# Nanobody variants against a cyanobacterial DUF2218 protein

The target is a DUF2218 domain-containing protein from Cyanophyceae.

Target sequence: MNHQPFSTQGSSAAFEKEALKRFRQLTALLPSRCQIYREVWGESTVLTLDFEACPTQLATVKDQAMMLLLVADHLGLAQSLLFRLGPKIEGWINFATTDS

Starting nanobody, numbered sequentially along its chain: QVQLVESGGALVQPGGSLRLSCAASGFTRPTLGLRWYRQAPGKEREWVAGILVFLDSISYEDSVEGRFTISRDDARNTVYLQMNSLKPEDTAVYYCTKTTLNPGGTIAVRYWGQGTQVTVSS

All structures and binding effects here come from computed models of the interface, not from measurement.

## Ser59 to Leu and Ile107 to Leu

The nanobody's Ser59, in CDR2, rests against target His74 and hydrogen-bonds to its backbone, while Ile107, in CDR3, grazes target Met66 and Ala96. What does leucine at both positions do?

Result: The variant is predicted to bind far more weakly than its parent, the best design so far, and has no reliable pose. Leucine cannot make serine's side-chain hydrogen bond, which may contribute.

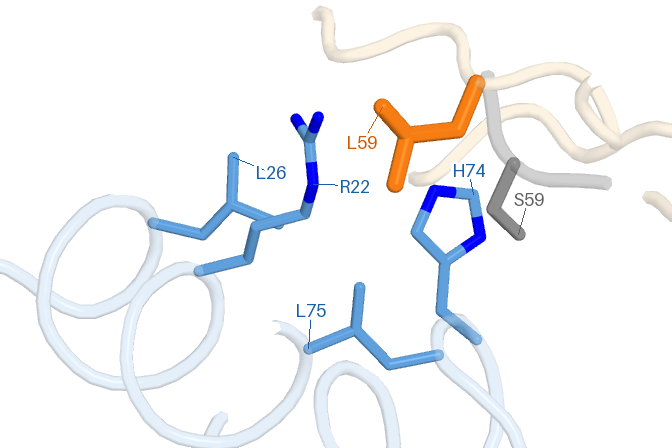
Ser59 to Leu, with the old side chain in gray, the new one in orange, and target Arg22, Leu26, His74 and Leu75 in blue. Here and below, any dashes link polar atoms that lie close in one sampled model; the discussion ignores those that don't recur across predictions.

## Leu32 to Lys and Leu52 to Val

Leu32 in CDR1 brushes target Leu70, and Leu52 in CDR2 sits against target Leu70, Val71 and His74. How do a charge and a shorter side chain fare here?

Result: The pair ranks far lower, with no dependable placement on the target. Lysine may bring charge too near a nonpolar patch, and valine may cover that patch less well.

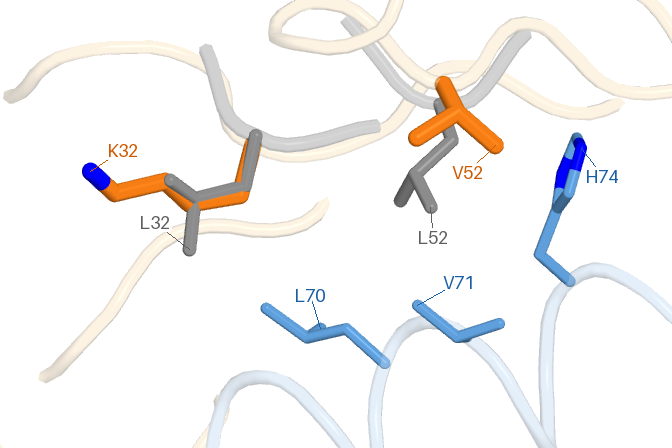
Leu52 to Val and Leu32 to Lys, laid onto the parent's pose beside target Leu70, Val71 and His74.

## Leu55 to Asp and Leu101 to Ile

Leu55 in CDR2 just reaches target Leu26 and Val71, and Leu101 in CDR3 lies against target Met66. What follows from making the first acidic and reshaping the second?

Result: Predicted binding is weaker, and the pose is uncertain. Aspartate is costly to remove from water, so it may be ill suited to these nonpolar neighbors.

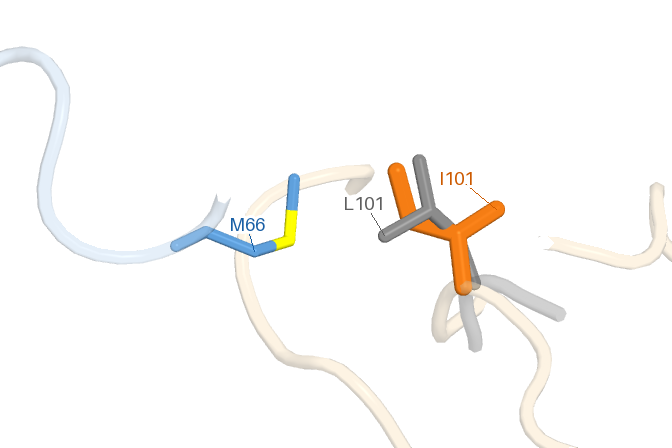
Leu101 to Ile beside target Met66.

## Ile51 to Leu and Leu55 to Trp

Both CDR2 residues make only glancing contact, Ile51 with target His74 and Leu55 with target Leu26 and Val71. How do an isomer and a large ring compare?

Result: The variant ranks lower. Without a trustworthy pose, contacts cannot explain the drop.

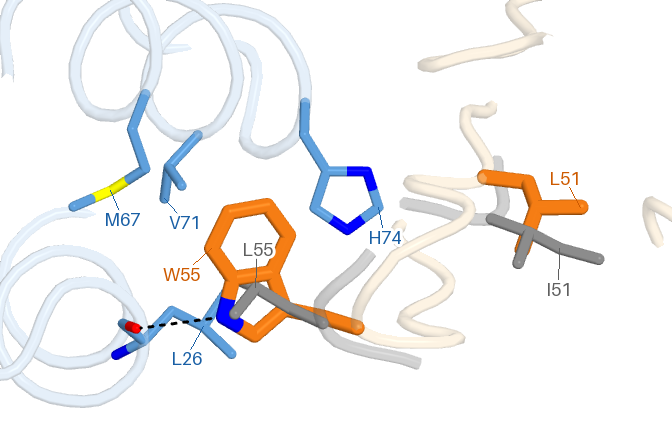
Leu55 to Trp and Ile51 to Leu near target Leu26, Met67, Val71 and His74.

## Leu52 to Ile and Leu55 to Tyr

Binder Leu52 covers target Leu70, Val71 and His74, while binder Leu55 skims target Leu26 and Val71. What happens with isoleucine and tyrosine?

Result: These edits are computed to be strongly unfavorable, and the binding geometry is unresolved. Isoleucine, like valine earlier, branches close to the backbone and may fit this helix poorly, though tyrosine could also be responsible.

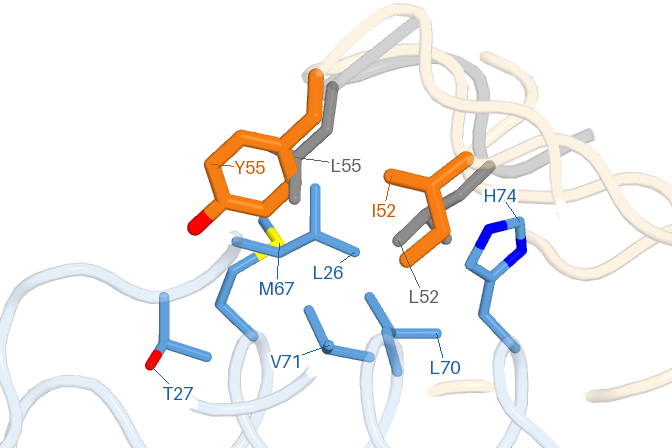
Leu52 to Ile and Leu55 to Tyr near target Leu26, Met67, Leu70, Val71 and His74.

## Leu55 to Phe and Leu101 to Ile

Binder Leu55 lightly touches target Leu26 and Val71, and binder Leu101 meets target Met66. Where does phenylalanine paired with isoleucine rank?

Result: It ranks about level with the parent, which is kept. Phe55 lies against target Leu26, Met67 and Val71, and Ile101 retains Met66, but binder Phe54 loses target Met67 and Leu70, perhaps cancelling the gain. The Asp55 variant also carried Ile101, so aspartate was probably its liability.

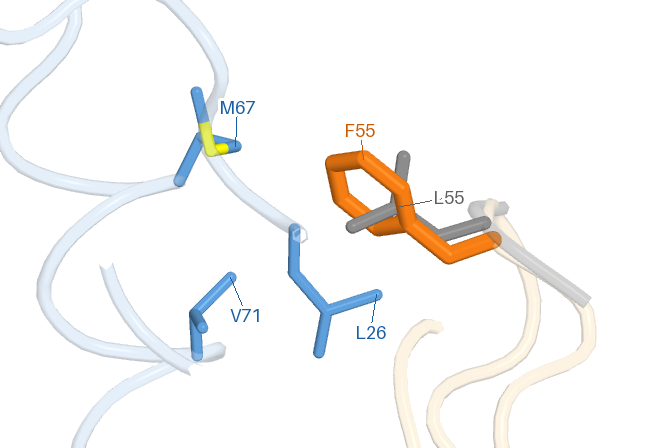
Leu55 to Phe among target Leu26, Met67 and Val71.

## Gly50 to Arg and Arg110 to Gln

Gly50 in CDR2 grazes target His74, and Arg110 in CDR3 forms a salt bridge with target Asp73. What comes of adding one arginine and removing another?

Result: Much weaker binding is predicted, with no settled pose. Glutamine cannot preserve the charge pair, and arginine may lack room where glycine sat.

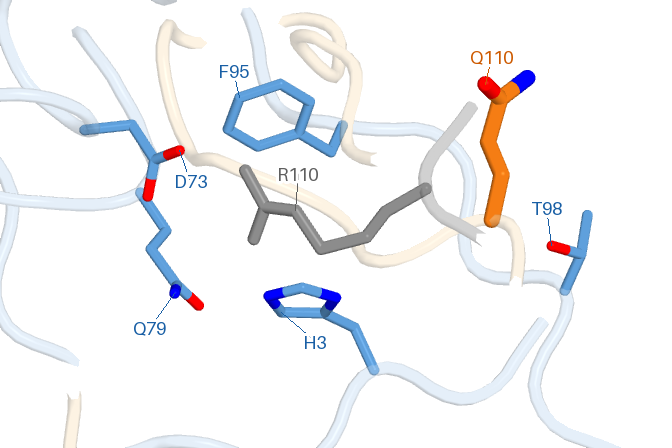
Arg110 to Gln, laid onto the parent's pose near target Asp73, Gln79 and Phe95.

## Ser57 to Pro and Ser59 to Asp

Both CDR2 serines touch and hydrogen-bond to target His74. Ser57 uses its backbone as well as its side chain, and also bonds to target Arg22. How do proline and aspartate do?

Result: The combination is computed to be unfavorable, and its pose is in doubt. Proline has neither a hydroxyl nor a backbone NH, and aspartate cannot donate to a backbone carbonyl, so either could disrupt this network.

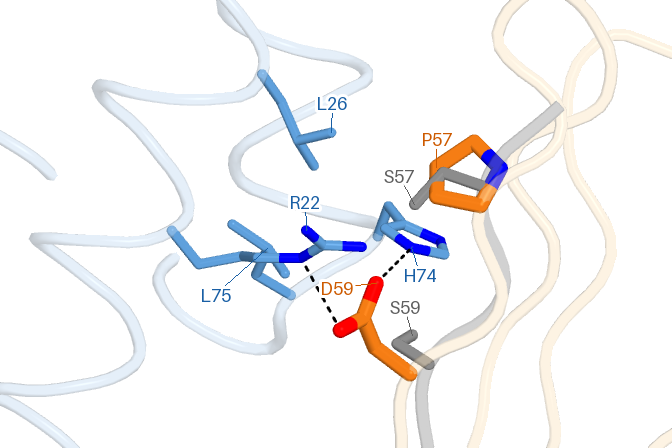
Ser59 to Asp and Ser57 to Pro near target Arg22, Leu26, His74 and Leu75.

## Gly50 to Tyr and Phe54 to Met

In CDR2, Gly50 is just within reach of target His74, and Phe54 leans on target Met67 and Leu70. What if the first gains a ring and the second loses one?

Result: The variant ranks far lower and cannot be placed reliably. Both large replacements for Gly50 accompany steep drops, suggesting crowding, although neither is tested alone.

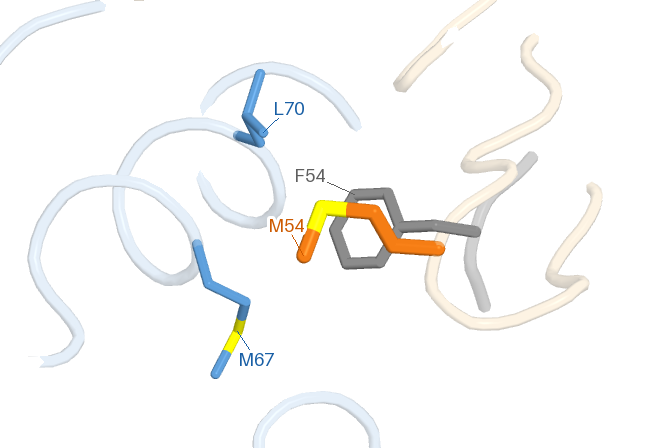
Phe54 to Met beside target Met67 and Leu70.

## Gly33 to Ala and Ser57 to Asp

Gly33 in CDR1 has no lasting target contact, whereas binder Ser57 hydrogen-bonds to target Arg22 and His74. What do an added methyl and a negative charge bring?

Result: The variant is predicted to bind more tightly and becomes the parent. Asp57 forms a salt bridge with Arg22, keeps the bonds to His74 and reaches target Leu26. Charge pairing is the likely reason, though Ala33, still without steady contact, could act indirectly.

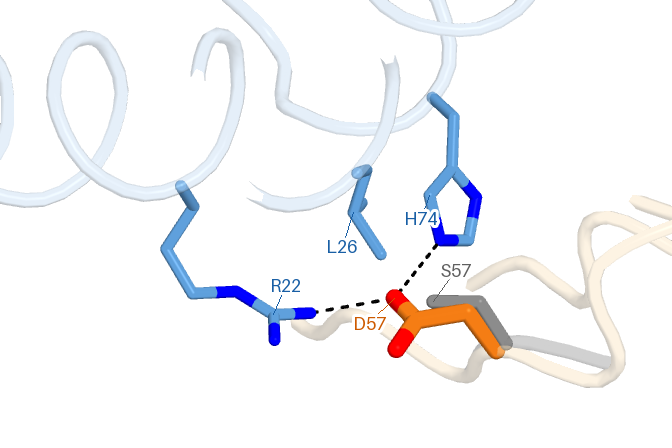
Ser57 to Asp with target Arg22, Leu26 and His74.

## Asp57 to Gln and Ile107 to Val

Binder Asp57 pairs with target Arg22 and bonds to His74, and binder Ile107 now rests on target Ala96. How do a neutral amide and a smaller branched residue compare?

Result: They are computed to be highly unfavorable. Gln57 still touches target Leu26 and His74 but loses the salt bridge and hydrogen bonds, probably the larger cost. Val107 only brushes target Met66 and Ala96.

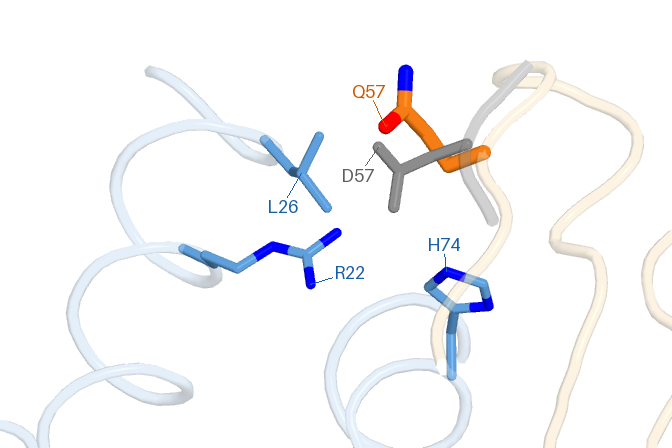
Asp57 to Gln with target Arg22, Leu26 and His74.

## Leu55 to Ile

Binder Leu55 remains in marginal contact with target Leu26 and Val71. Does moving its branch point matter?

Result: This single edit ranks lower, even though Ile55 settles against Leu26. The contacts do not explain why.

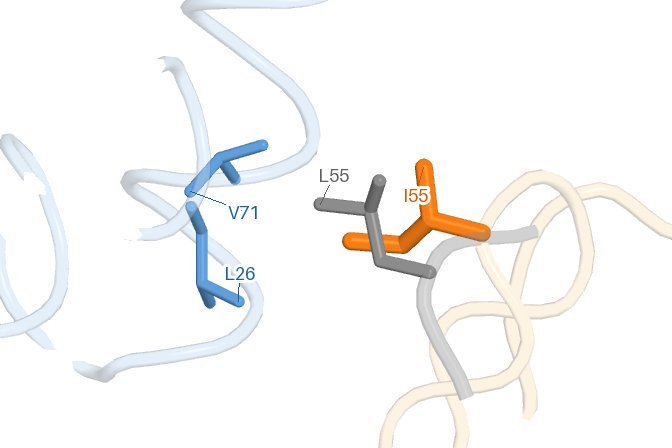
Leu55 to Ile beside target Leu26 and Val71.

## Ser59 to Thr and Ala108 to Leu

Binder Ser59 hydrogen-bonds to the backbone and side chain of target His74. Ala108 in CDR3 touches target Met66 and Phe95 and shares a backbone hydrogen bond with Ala96. What does enlarging both do?

Result: The variant ranks higher, and both edits carry forward. Leu108 keeps alanine's contacts and adds target Leu69 and Leu70, plausibly filling a nonpolar hollow. Thr59 retains a hydroxyl and the bond to the His74 backbone. Elsewhere, binder Arg35 and Trp47 gain hydrogen bonds to target His74 and Gln9 respectively, while binder Ile107 eases off Ala96.

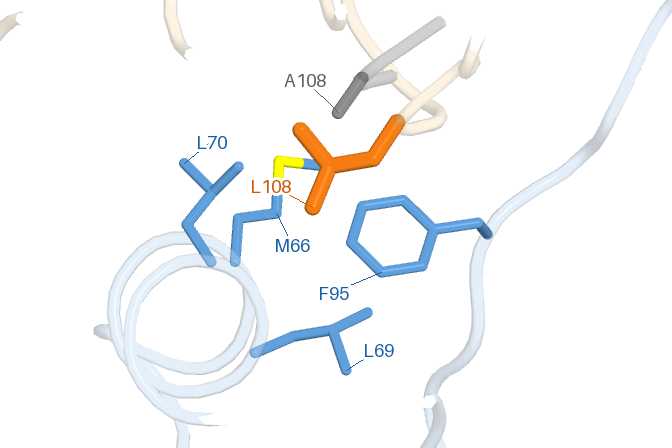
Ala108 to Leu among target Met66, Leu69, Leu70 and Phe95.

## Phe54 to Val and Ile107 to Arg

Binder Phe54 lies across target Met67 and Leu70, while binder Ile107 skims target Met66 and Ala96. What follows from shrinking one and making the other long and charged?

Result: Tighter binding is predicted, making this the new parent. Arg107 hydrogen-bonds to target Asn94 and the Phe95 backbone and rests on Ala96, while Val54 keeps only Met67. The new bonds may outweigh the losses, which include a hydrogen bond from binder Arg110 to target Gln79, but neither edit is isolated.

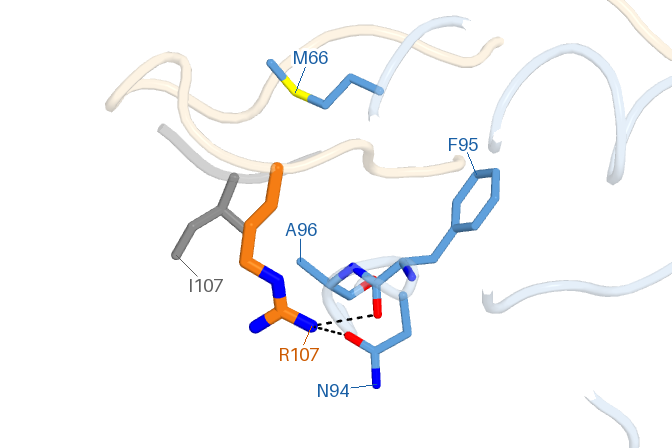
Ile107 to Arg near target Met66, Asn94, Phe95 and Ala96.

## Val109 to Leu

Val109 in CDR3 makes faint contact with target Phe95, Ala96 and Thr98. What does a longer side chain change?

Result: The edit is computed to be roughly neutral and is not kept. Leu109 lies along target Ala96, Thr97 and Thr98, but binder Thr99 loses target Phe95, possibly an even trade.

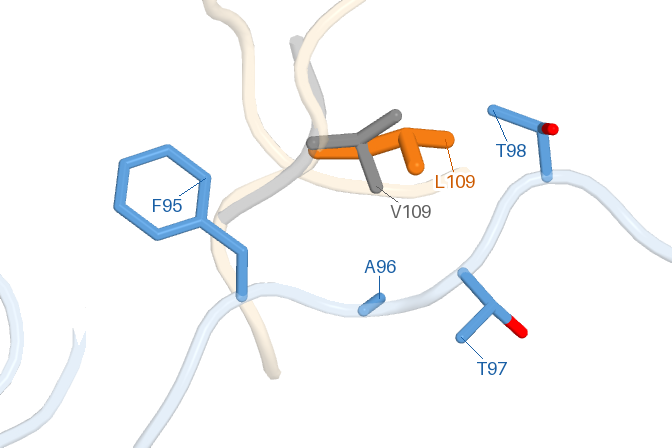
Val109 to Leu beside target Phe95, Ala96, Thr97 and Thr98.

## Leu55 to Trp and Arg107 to Lys

Binder Leu55 now sits against target Leu26, and binder Arg107 bonds to target Asn94 and Phe95. How do a bulky ring and a different positive group fare?

Result: The variant is predicted to bind more weakly, and its pose shifts. Lys107 touches target Ala96 but lacks arginine's hydrogen bonds, suggesting that charge alone is insufficient. Trp55 moves onto target Met67 and Val71 as binder Val54 loses Met67, which may also matter.

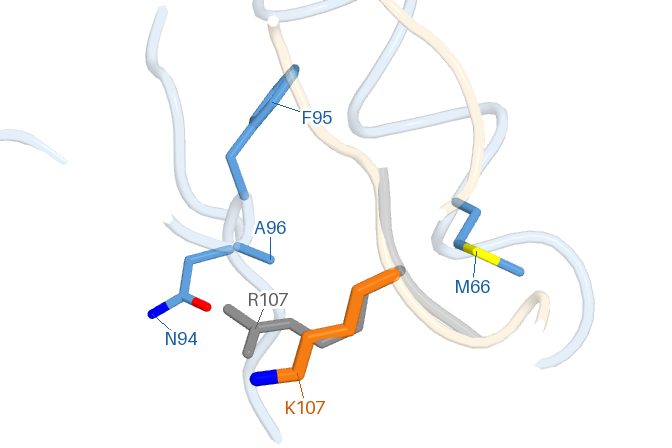
Arg107 to Lys near target Met66, Asn94, Phe95 and Ala96.

## Asp57 to Tyr and Tyr111 to Val

Binder Asp57 engages target Arg22, Leu26 and His74, and Tyr111 in CDR3 leans on target Thr98. What do tyrosine and valine do in their places?

Result: This pair ranks far lower. In a shifted pose, Tyr57 hydrogen-bonds to Arg22 but loses the salt bridge and the bonds to His74, and Val111 has no lasting contact. As with Gln57, the missing carboxylate is a likely cause.

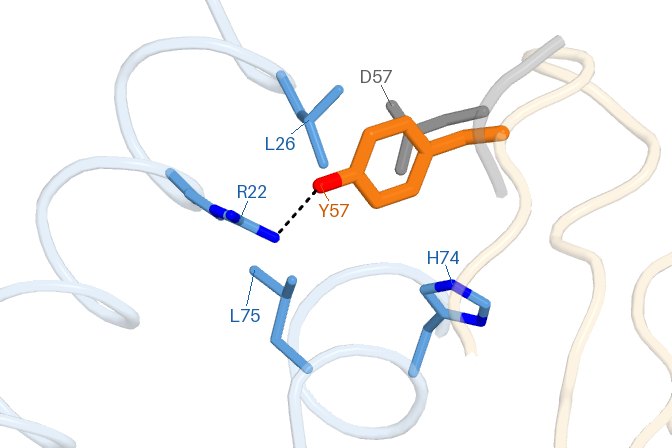
Asp57 to Tyr with target Arg22, Leu26, His74 and Leu75.

## Thr99 to Val

Thr99 in CDR3 sits against target Leu70 and Phe95. What happens when a methyl replaces its hydroxyl?

Result: The edit is computed to be favorable and is kept. Val99 touches the same residues, and binder Trp47 gains contact with target Phe15. Valine probably suits these nonpolar neighbors because it keeps threonine's shape without burying a polar group.

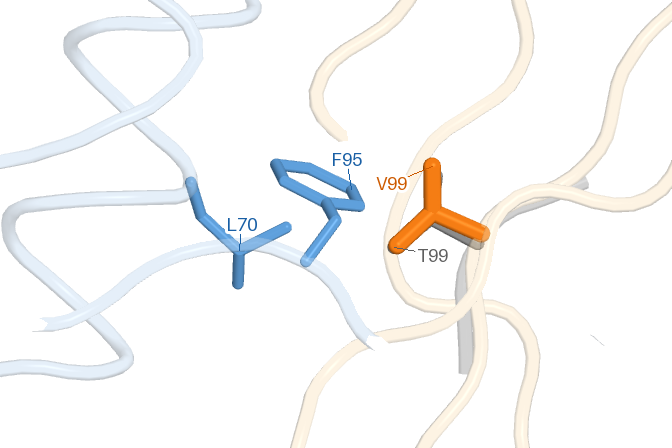
Thr99 to Val beside target Leu70 and Phe95.

## What this target wants from a binder

The best design overall ranks far higher than the start. It carries Gly33 to Ala, Phe54 to Val, Ser57 to Asp, Ser59 to Thr, Thr99 to Val, Ile107 to Arg and Ala108 to Leu, of which only Thr99 to Val is tested alone.

Final sequence: QVQLVESGGALVQPGGSLRLSCAASGFTRPTLALRWYRQAPGKEREWVAGILVVLDDITYEDSVEGRFTISRDDARNTVYLQMNSLKPEDTAVYYCTKVTLNPGGTRLVRYWGQGTQVTVSS

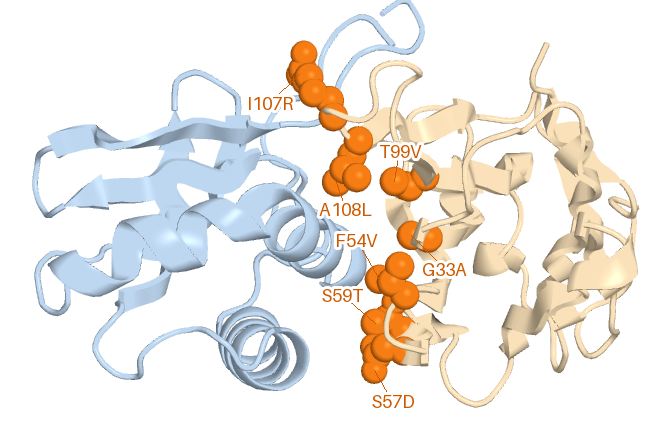
The final complex, with the target in pale blue, the binder in pale orange and side chains that differ from the start as orange spheres.

The predictions favor aliphatic side chains over the target's nonpolar patch of Met66, Met67, Leu69, Leu70, Val71 and Phe95. Binder Leu32, Leu52, Val54, Val99, Leu101 and Leu108 cover it, while Leu55 meets target Leu26 and framework Trp47 meets target Gln9 and Phe15.

Around that patch they favor matched polar groups: aspartate at binder position 57 for target Arg22 and His74, a small hydroxyl residue at 59 for the His74 backbone, arginines at 35 and 110 for target Asp73, and arginine at 107 for target Asn94 and the Phe95 backbone.

Mostly on the evidence of paired edits, they disfavor bulk at binder position 50, valine or isoleucine at 52, charge at 32 or 55, and loss of the salt bridges at 57 and 110. Extra contact is not enough by itself: Phe55 and Leu109 each touch more of the target while another binder residue loses contact, and predicted binding stays about the same.